The target is a pyridoxamine 5'-phosphate oxidase family protein from Gordonia.

Target sequence: MALTKPEREAFLSEPHVAALSVEAEPGRAPLTVPVWYQYEPGGRPWLLTGTESRKLQLIRTAGRFTLMVDEVSPRLMYVAVSGDAVDMVPGTRGDLQEMAARYLPPQAVDPYVEMAEKDHGPQTKLFLEPKQWVSLDLGAL

Starting antibody Fv, numbered sequentially along each chain: VH: QVQLVQSGAEVKKPGASVKVSCKAFGYTFTDYFIHWVRQAPGQGLEWVGWINPRYGITNYAQKFQGRVTMTRDTSISTAYMELSRLRSDDTAVYYCARGVIGPFILDIWGQGTMVTVSS VL: DIQMTQSPSSVSASVGDRVTIACRASESIDTDLNWYQQRPGKAPQLLIYAADILQSGVPSRFSGSGSGTDFTLTINSLQPEDFATYYCQQMDEYPFTFGGGTKLEIK

Predicted starting complex, target first:
Amino acid sequence: MALTKPEREAFLSEPHVAALSVEAEPGRAPLTVPVWYQYEPGGRPWLLTGTESRKLQLIRTAGRFTLMVDEVSPRLMYVAVSGDAVDMVPGTRGDLQEMAARYLPPQAVDPYVEMAEKDHGPQTKLFLEPKQWVSLDLGAL
Amino acid sequence: QVQLVQSGAEVKKPGASVKVSCKAFGYTFTDYFIHWVRQAPGQGLEWVGWINPRYGITNYAQKFQGRVTMTRDTSISTAYMELSRLRSDDTAVYYCARGVIGPFILDIWGQGTMVTVSS
Amino acid sequence: DIQMTQSPSSVSASVGDRVTIACRASESIDTDLNWYQQRPGKAPQLLIYAADILQSGVPSRFSGSGSGTDFTLTINSLQPEDFATYYCQQMDEYPFTFGGGTKLEIK
Repeated sequence: MALTKPEREAFLSEPHVAALSVEAEPGRAPLTVPVWYQYEPGGRPWLLTGTESRKLQLIRTAGRFTLMVDEVSPRLMYVAVSGDAVDMVPGTRGDLQEMAARYLPPQAVDPYVEMAEKDHGPQTKLFLEPKQWVSLDLGAL
Repeated sequence: QVQLVQSGAEVKKPGASVKVSCKAFGYTFTDYFIHWVRQAPGQGLEWVGWINPRYGITNYAQKFQGRVTMTRDTSISTAYMELSRLRSDDTAVYYCARGVIGPFILDIWGQGTMVTVSS
Repeated sequence: DIQMTQSPSSVSASVGDRVTIACRASESIDTDLNWYQQRPGKAPQLLIYAADILQSGVPSRFSGSGSGTDFTLTINSLQPEDFATYYCQQMDEYPFTFGGGTKLEIK
């Protein structure tokens, strides 16, 4: 069964690693790569990516992208959300810190943020305006 | 057996805070959401919010945003709801209930905790 | 917020009767509706979810129907233990709102 709106939003609020998918040049398969994202029910997902990254270049060209998350336990389910790329702004240290804290153990957060600031170059904070959802709940195994 | 056991009744004055506990038995606490629902005397049910115990992520009804805080301690399988700046119209029985994603149902309920706010 | 309106607010009936309780949503909630039974002094118990699916252990004399905005709970052949208050709840949009309740009383 498909998830209801509150169900898919609750699932997306969990820190799953998302598959980001964006259309590429004509004749090529979509670019699909893992990303971290932040999401609160009712809101817009956001992510950080290098300002010069390939994924951001393709997102600027297409104007849209998809995030997909899944799990096997405790329930076999997935949620995909697609929509418009909006509100591209410079990423901050605070954004890096918030994102790292969501996915990493507490003791790894500060080292990650220090490394990312020194080594990854400028970051863009990118929002997704949700337009379409696809979901499936196959139940507890 | 699966059950939720809540803390005892509380009497508070306006402006105070109350913290209600909800201890889970008989299932994996982190696999299910805990919802909080209240019922004023002689009245119906009102959803307050949920907590995802695995991640500590919460979602509150807008009416309670800024006054309610939901937390948990996974080491003792216990969820908490704290309501601050109490008013007389916060007088109610507060229930915790177990929920799943897909379907979102409230399949196991605690016995309720009466919170009385009187001046 | 989606408003849920239950009717009637109370009904008197005898053991063996058939009772129908209505629940109306202020906007479409597809089939994202649950029914609960609350006996006096007790916590609510889930009866029906997804509008028409009986929760495990619920007697087959209970049934639900509806989609969109109009929903019904039907109790065939009332038993003494069925005299309680019944609530619908939508779970289609936050906040998850309940109907005002229908009190079923013995005649």

Every structure and outcome here comes from computation, so the comparisons rest on predictions rather than measured affinities.

What happens if we change heavy-chain phenylalanine 33 to lysine and heavy-chain tyrosine 55 to valine? Predicted affinity is far lower, and the starting design remains the running best. In that design, Phe33 rests against target Ala10, while Tyr55 lies across target Glu14 and Pro15. With both rings gone, the antibody cannot be placed reliably on the target. Lost aromatic packing is a plausible cause, but this design cannot tell us how much each replacement matters.

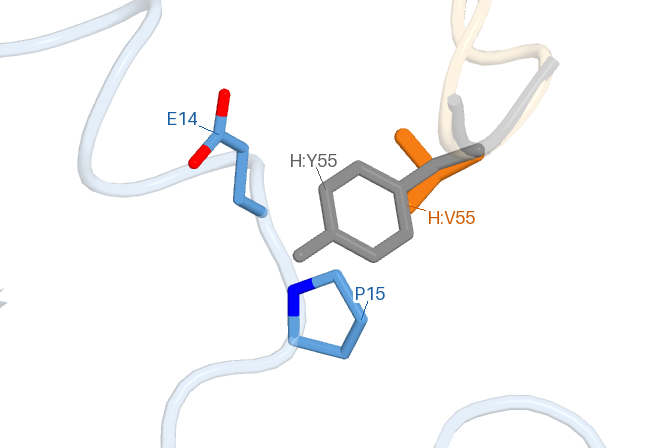
Heavy-chain tyrosine 55 to valine is overlaid on the earlier pose, with the old side chain gray, the new one orange, and target Glu14 and Pro15 blue. The close-ups each come from a single predicted structure, whose polar contacts are dashed; the text follows the consensus of the predictions, so the two can differ.

What about heavy-chain tyrosine 55 to valine on its own? Again predicted affinity is far lower, so we keep the tyrosine. No dependable pose emerges even with heavy-chain Phe33 in place, which shows that this replacement is enough for a large loss. Valine is short and branches near the backbone, and it probably cannot reach across target Glu14 and Pro15 as the ring does.

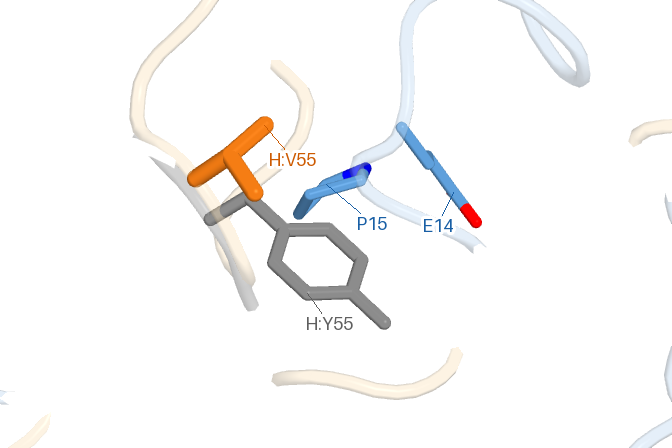
Heavy-chain tyrosine 55 to valine is shown beside target Glu14 and Pro15.

How does the design fare if we instead change heavy-chain phenylalanine 33 to aspartate? It has much lower predicted affinity, and the running best stands. Phenylalanine offers a nonpolar face to the methyl group of Ala10, on a target helix. Aspartate would bring a charge that is costly to bury, with target Glu14 nearby. That explanation is an inference, since the new complex is too uncertain to inspect.

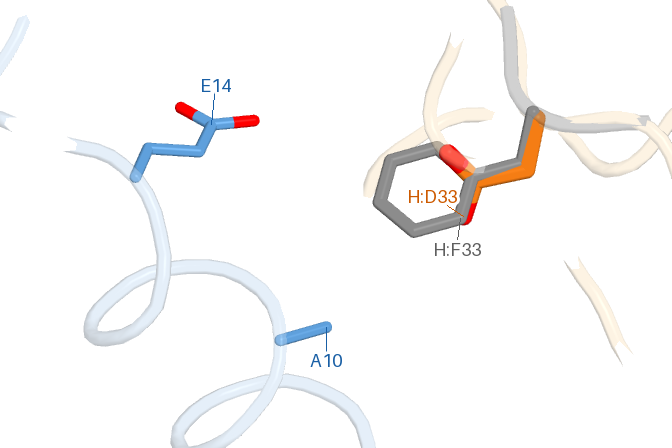
Heavy-chain phenylalanine 33 to aspartate is overlaid on the earlier pose near target Ala10 and Glu14.

Turning to CDR-L3, what do you expect from light-chain tyrosine 94 to tryptophan? Predicted affinity is about the same, and tyrosine stays. Tyr94 sits against target Pro6 and hydrogen-bonds to its backbone. Tryptophan still meets Pro6, also touches target Pro41, and bonds to target Glu9 instead. One aromatic ring with a hydrogen bond seems a fair trade for another.

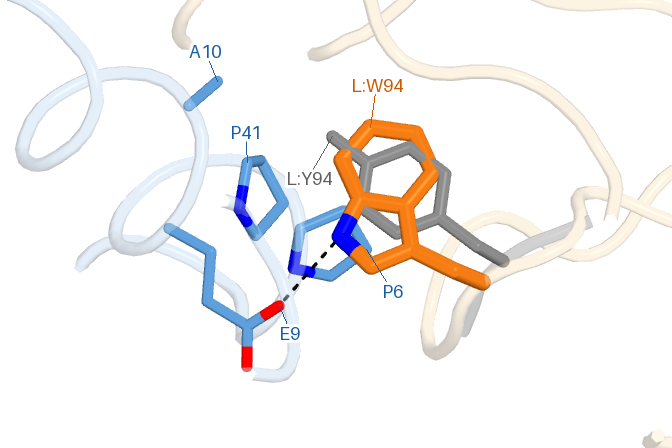
Light-chain tyrosine 94 to tryptophan is shown with target Pro6, Glu9, Ala10 and Pro41.

In CDR-H3, what follows from changing heavy-chain glycine 102 to serine? Predicted affinity is higher, and this design becomes the running best. Glycine uses its backbone to hydrogen-bond with target Glu7 and Arg75. Serine bonds to both of these too, and adds packing and a hydrogen bond with target Asp137. Next door, heavy-chain Ile101 gives up its contact with Glu7 and its backbone bond to Arg75. A small hydroxyl group suits acidic neighbors, and the gain apparently outweighs those losses.

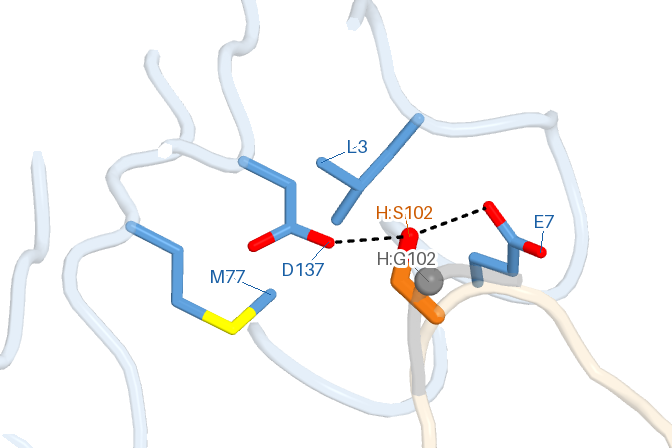
Heavy-chain glycine 102 to serine is shown among target Leu3, Glu7, Met77 and Asp137.

With serine carried forward, what does light-chain tyrosine 94 to lysine do? It makes predicted affinity far lower, and we leave it behind. In the running best, Tyr94 touches target Pro6 and Pro41 and bonds to the Pro6 backbone, whereas lysine finds no lasting partner. Heavy-chain Ser102 also loses its bond to target Arg75, and heavy-chain Phe104 its contact with target Ala10. Light-chain Glu93 gains a salt bridge to target Lys5, and heavy-chain Ile101 regains target Glu7, but these do not compensate. Since tryptophan is tolerated at position 94, the likely requirement is a ring against the prolines.

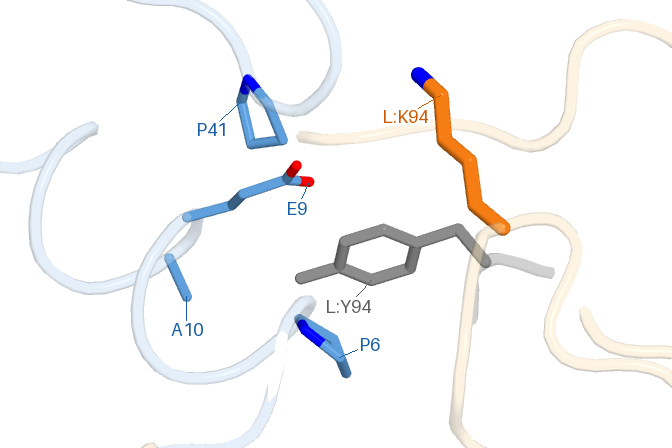
Light-chain tyrosine 94 to lysine is shown with target Pro6, Glu9, Ala10 and Pro41.

What if we change heavy-chain isoleucine 57 to tyrosine, in CDR-H2? Predicted affinity is far lower, so isoleucine stays. Ile57 fits against target Ser13, while the tyrosine design yields no trustworthy arrangement of the complex. The longer, rigid side chain may not fit here, though we have no new contacts to confirm that.

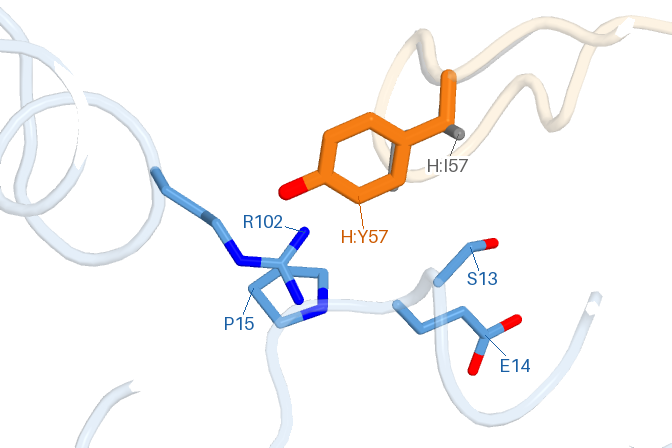
Heavy-chain isoleucine 57 to tyrosine is overlaid on the earlier pose near target Ser13, Glu14, Pro15 and Arg102.

How about light-chain aspartate 32 to asparagine, in CDR-L1? This design has higher predicted affinity and takes over as the running best. Aspartate rests against target Thr4, and asparagine only grazes it, so the contacts do not explain the gain. Perhaps removing a negative charge helps near a target surface rich in acidic residues.

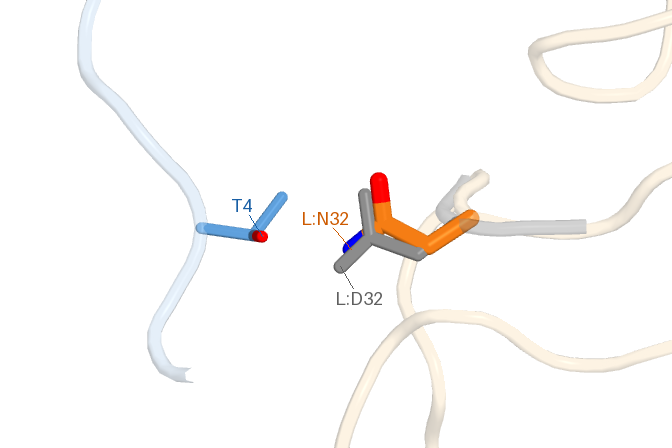
Light-chain aspartate 32 to asparagine is shown beside target Thr4.

What comes of pairing heavy-chain asparagine 52 to glutamate with light-chain phenylalanine 96 to tyrosine? Predicted affinity is much lower, and neither replacement is kept. Asn52 hydrogen-bonds to target Glu14 and Phe96 lies against target Pro6, but the new design has no well-defined position on the target. Glutamate could repel Glu14, and the added hydroxyl could crowd Pro6. Either or both might be responsible.

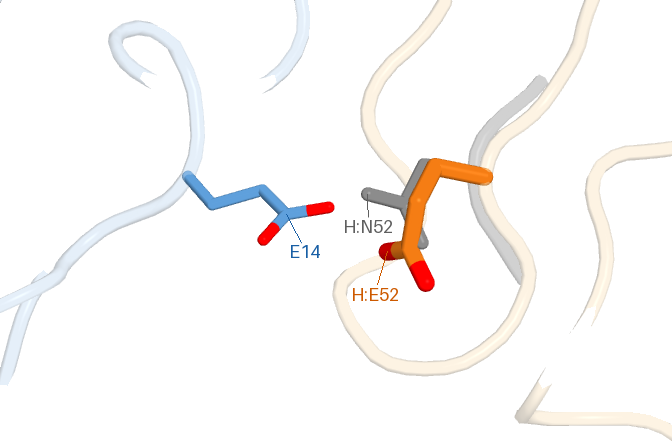
Heavy-chain asparagine 52 to glutamate is shown beside target Glu14.

Where do we land with heavy-chain arginine 54 to lysine plus light-chain asparagine 32 to aspartate? At lower predicted affinity, leaving the running best unchanged. Arg54 brushes target Pro74, while lysine holds no consistent contact. Aspartate restores the closer contact with target Thr4, yet we have already seen it rank below asparagine when that is the only difference. The reversal could therefore account for the loss, and the effect of lysine remains unresolved.

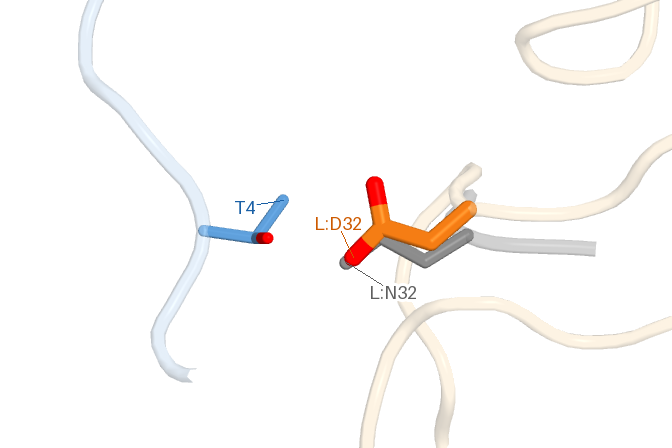
Light-chain asparagine 32 to aspartate is shown beside target Thr4.

What happens when heavy-chain serine 102 to threonine accompanies light-chain asparagine 32 to threonine? Predicted affinity is lower, so serine and asparagine remain. Thr102 touches target Leu3, Glu7 and Asp137 and retains the hydrogen bond to Asp137, but lacks serine's bonds to target Glu7 and Arg75. Heavy-chain Ile101 also loses contact with target Met77. Light-chain Thr32, like asparagine, only skims target Thr4. The missing bonds may matter, but we cannot assign the decline to either replacement.

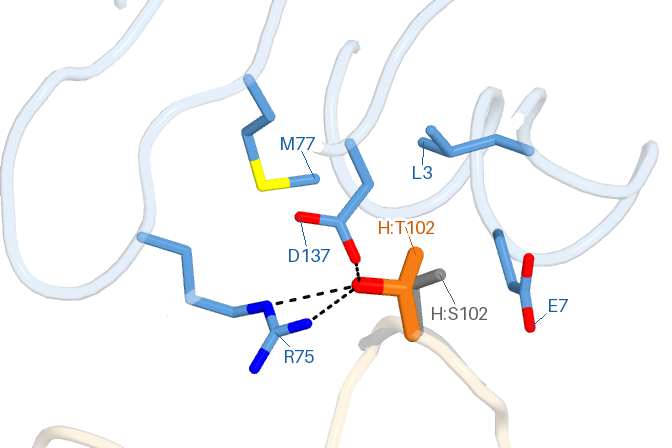
Heavy-chain serine 102 to threonine is shown among target Leu3, Glu7, Arg75, Met77 and Asp137.

And what if heavy-chain serine 102 to threonine comes with heavy-chain isoleucine 101 to tryptophan? Predicted affinity is higher, and both replacements enter the running best. Ile101 contacts target Ala10, Phe11 and Met77; tryptophan keeps the first two and reaches target Glu14 in place of Met77. Thr102 again touches target Glu7 and Asp137 and bonds to Asp137, without serine's other hydrogen bonds, and heavy-chain Phe104 loses its contact with Ala10. A broad indole ring along the helix may more than repay those losses. Still, neither replacement appears alone, so the credit belongs to the pair.

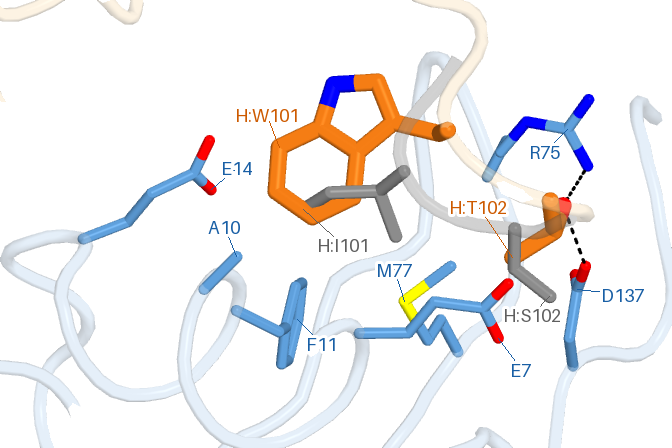
Heavy-chain isoleucine 101 to tryptophan and serine 102 to threonine are shown with target Glu7, Ala10, Phe11, Glu14, Arg75, Met77 and Asp137.

What do you expect from heavy-chain tryptophan 50 to valine? The result is far lower predicted affinity, and tryptophan is retained. Trp50, in CDR-H2, is one of the rings around target Ala10, and without it the antibody's placement becomes uncertain. Valine is also nonpolar, but is probably too small to fill the space beside an alanine.

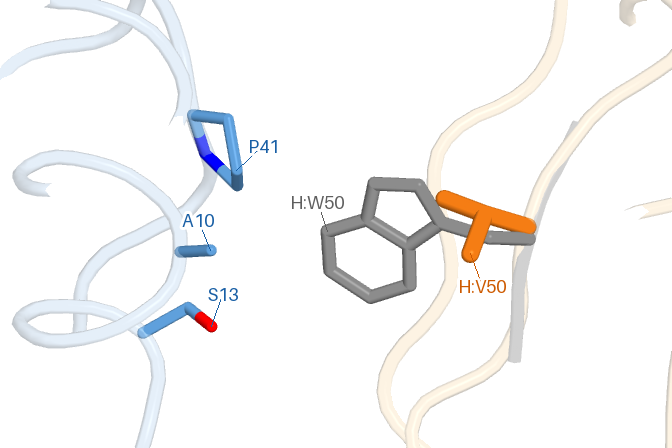
Heavy-chain tryptophan 50 to valine is overlaid on the earlier pose near target Ala10, Ser13 and Pro41.

How does heavy-chain tyrosine 55 to arginine fare? Its predicted affinity is far lower, and the running best holds. Arginine preserves the contact with target Pro15 but loses the one with target Glu14, despite their opposite charges. Elsewhere, heavy-chain Arg54 gains a salt bridge to target Glu71 and heavy-chain Trp101 reaches target Met77, without rescuing the design. Taken with valine, this suggests that position 55 needs a flat ring spanning both Glu14 and Pro15.

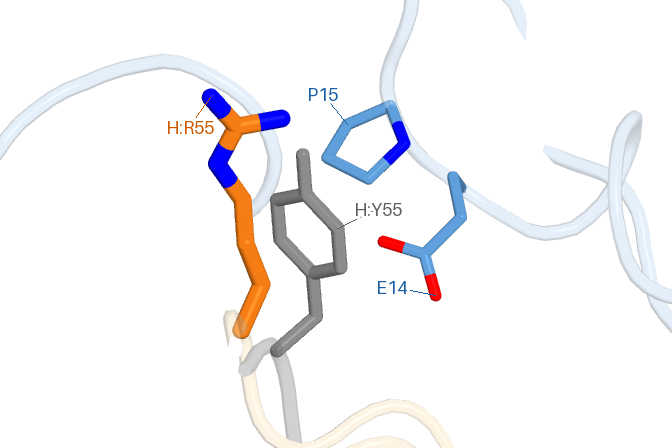
Heavy-chain tyrosine 55 to arginine is shown beside target Glu14 and Pro15.

The best design of the series carries heavy-chain Trp101 and Thr102 with light-chain Asn32. Its predicted affinity is far higher than that of the start, and its interface is modelled with confidence.

Its sequence is: VH: QVQLVQSGAEVKKPGASVKVSCKAFGYTFTDYFIHWVRQAPGQGLEWVGWINPRYGITNYAQKFQGRVTMTRDTSISTAYMELSRLRSDDTAVYYCARGVWTPFILDIWGQGTMVTVSS VL: DIQMTQSPSSVSASVGDRVTIACRASESIDTNLNWYQQRPGKAPQLLIYAADILQSGVPSRFSGSGSGTDFTLTINSLQPEDFATYYCQQMDEYPFTFGGGTKLEIK

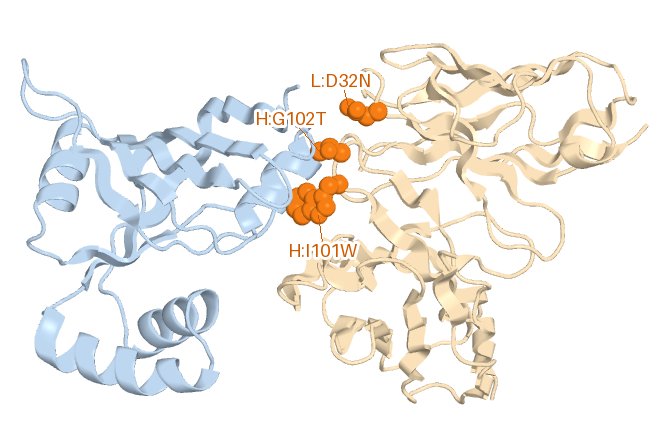
The whole final complex shows the target in pale blue, the antibody in pale orange, and side chains that differ from the start as orange spheres.

So what does this target want from a binder? The predictions favor aromatic side chains along the target stretch from Pro6 to Pro15. Heavy-chain Phe33, Trp50 and Trp101 surround Ala10, and heavy-chain Tyr55 covers Glu14 and Pro15. Light-chain Tyr94 and Phe96 join heavy-chain Phe104 around Pro6, with tryptophan serving about equally well at light-chain position 94.

Near the target's acidic residues, the predictions favor neutral polar partners: heavy-chain Asn52 for Glu14, and a small hydroxyl side chain at heavy-chain position 102 for Asp137, best as threonine paired with Trp101. They also prefer asparagine to aspartate at light-chain position 32. They argue against trading interface rings for small or charged side chains, against putting tyrosine in place of heavy-chain Ile57, and against counting on a new salt bridge to make up for lost packing.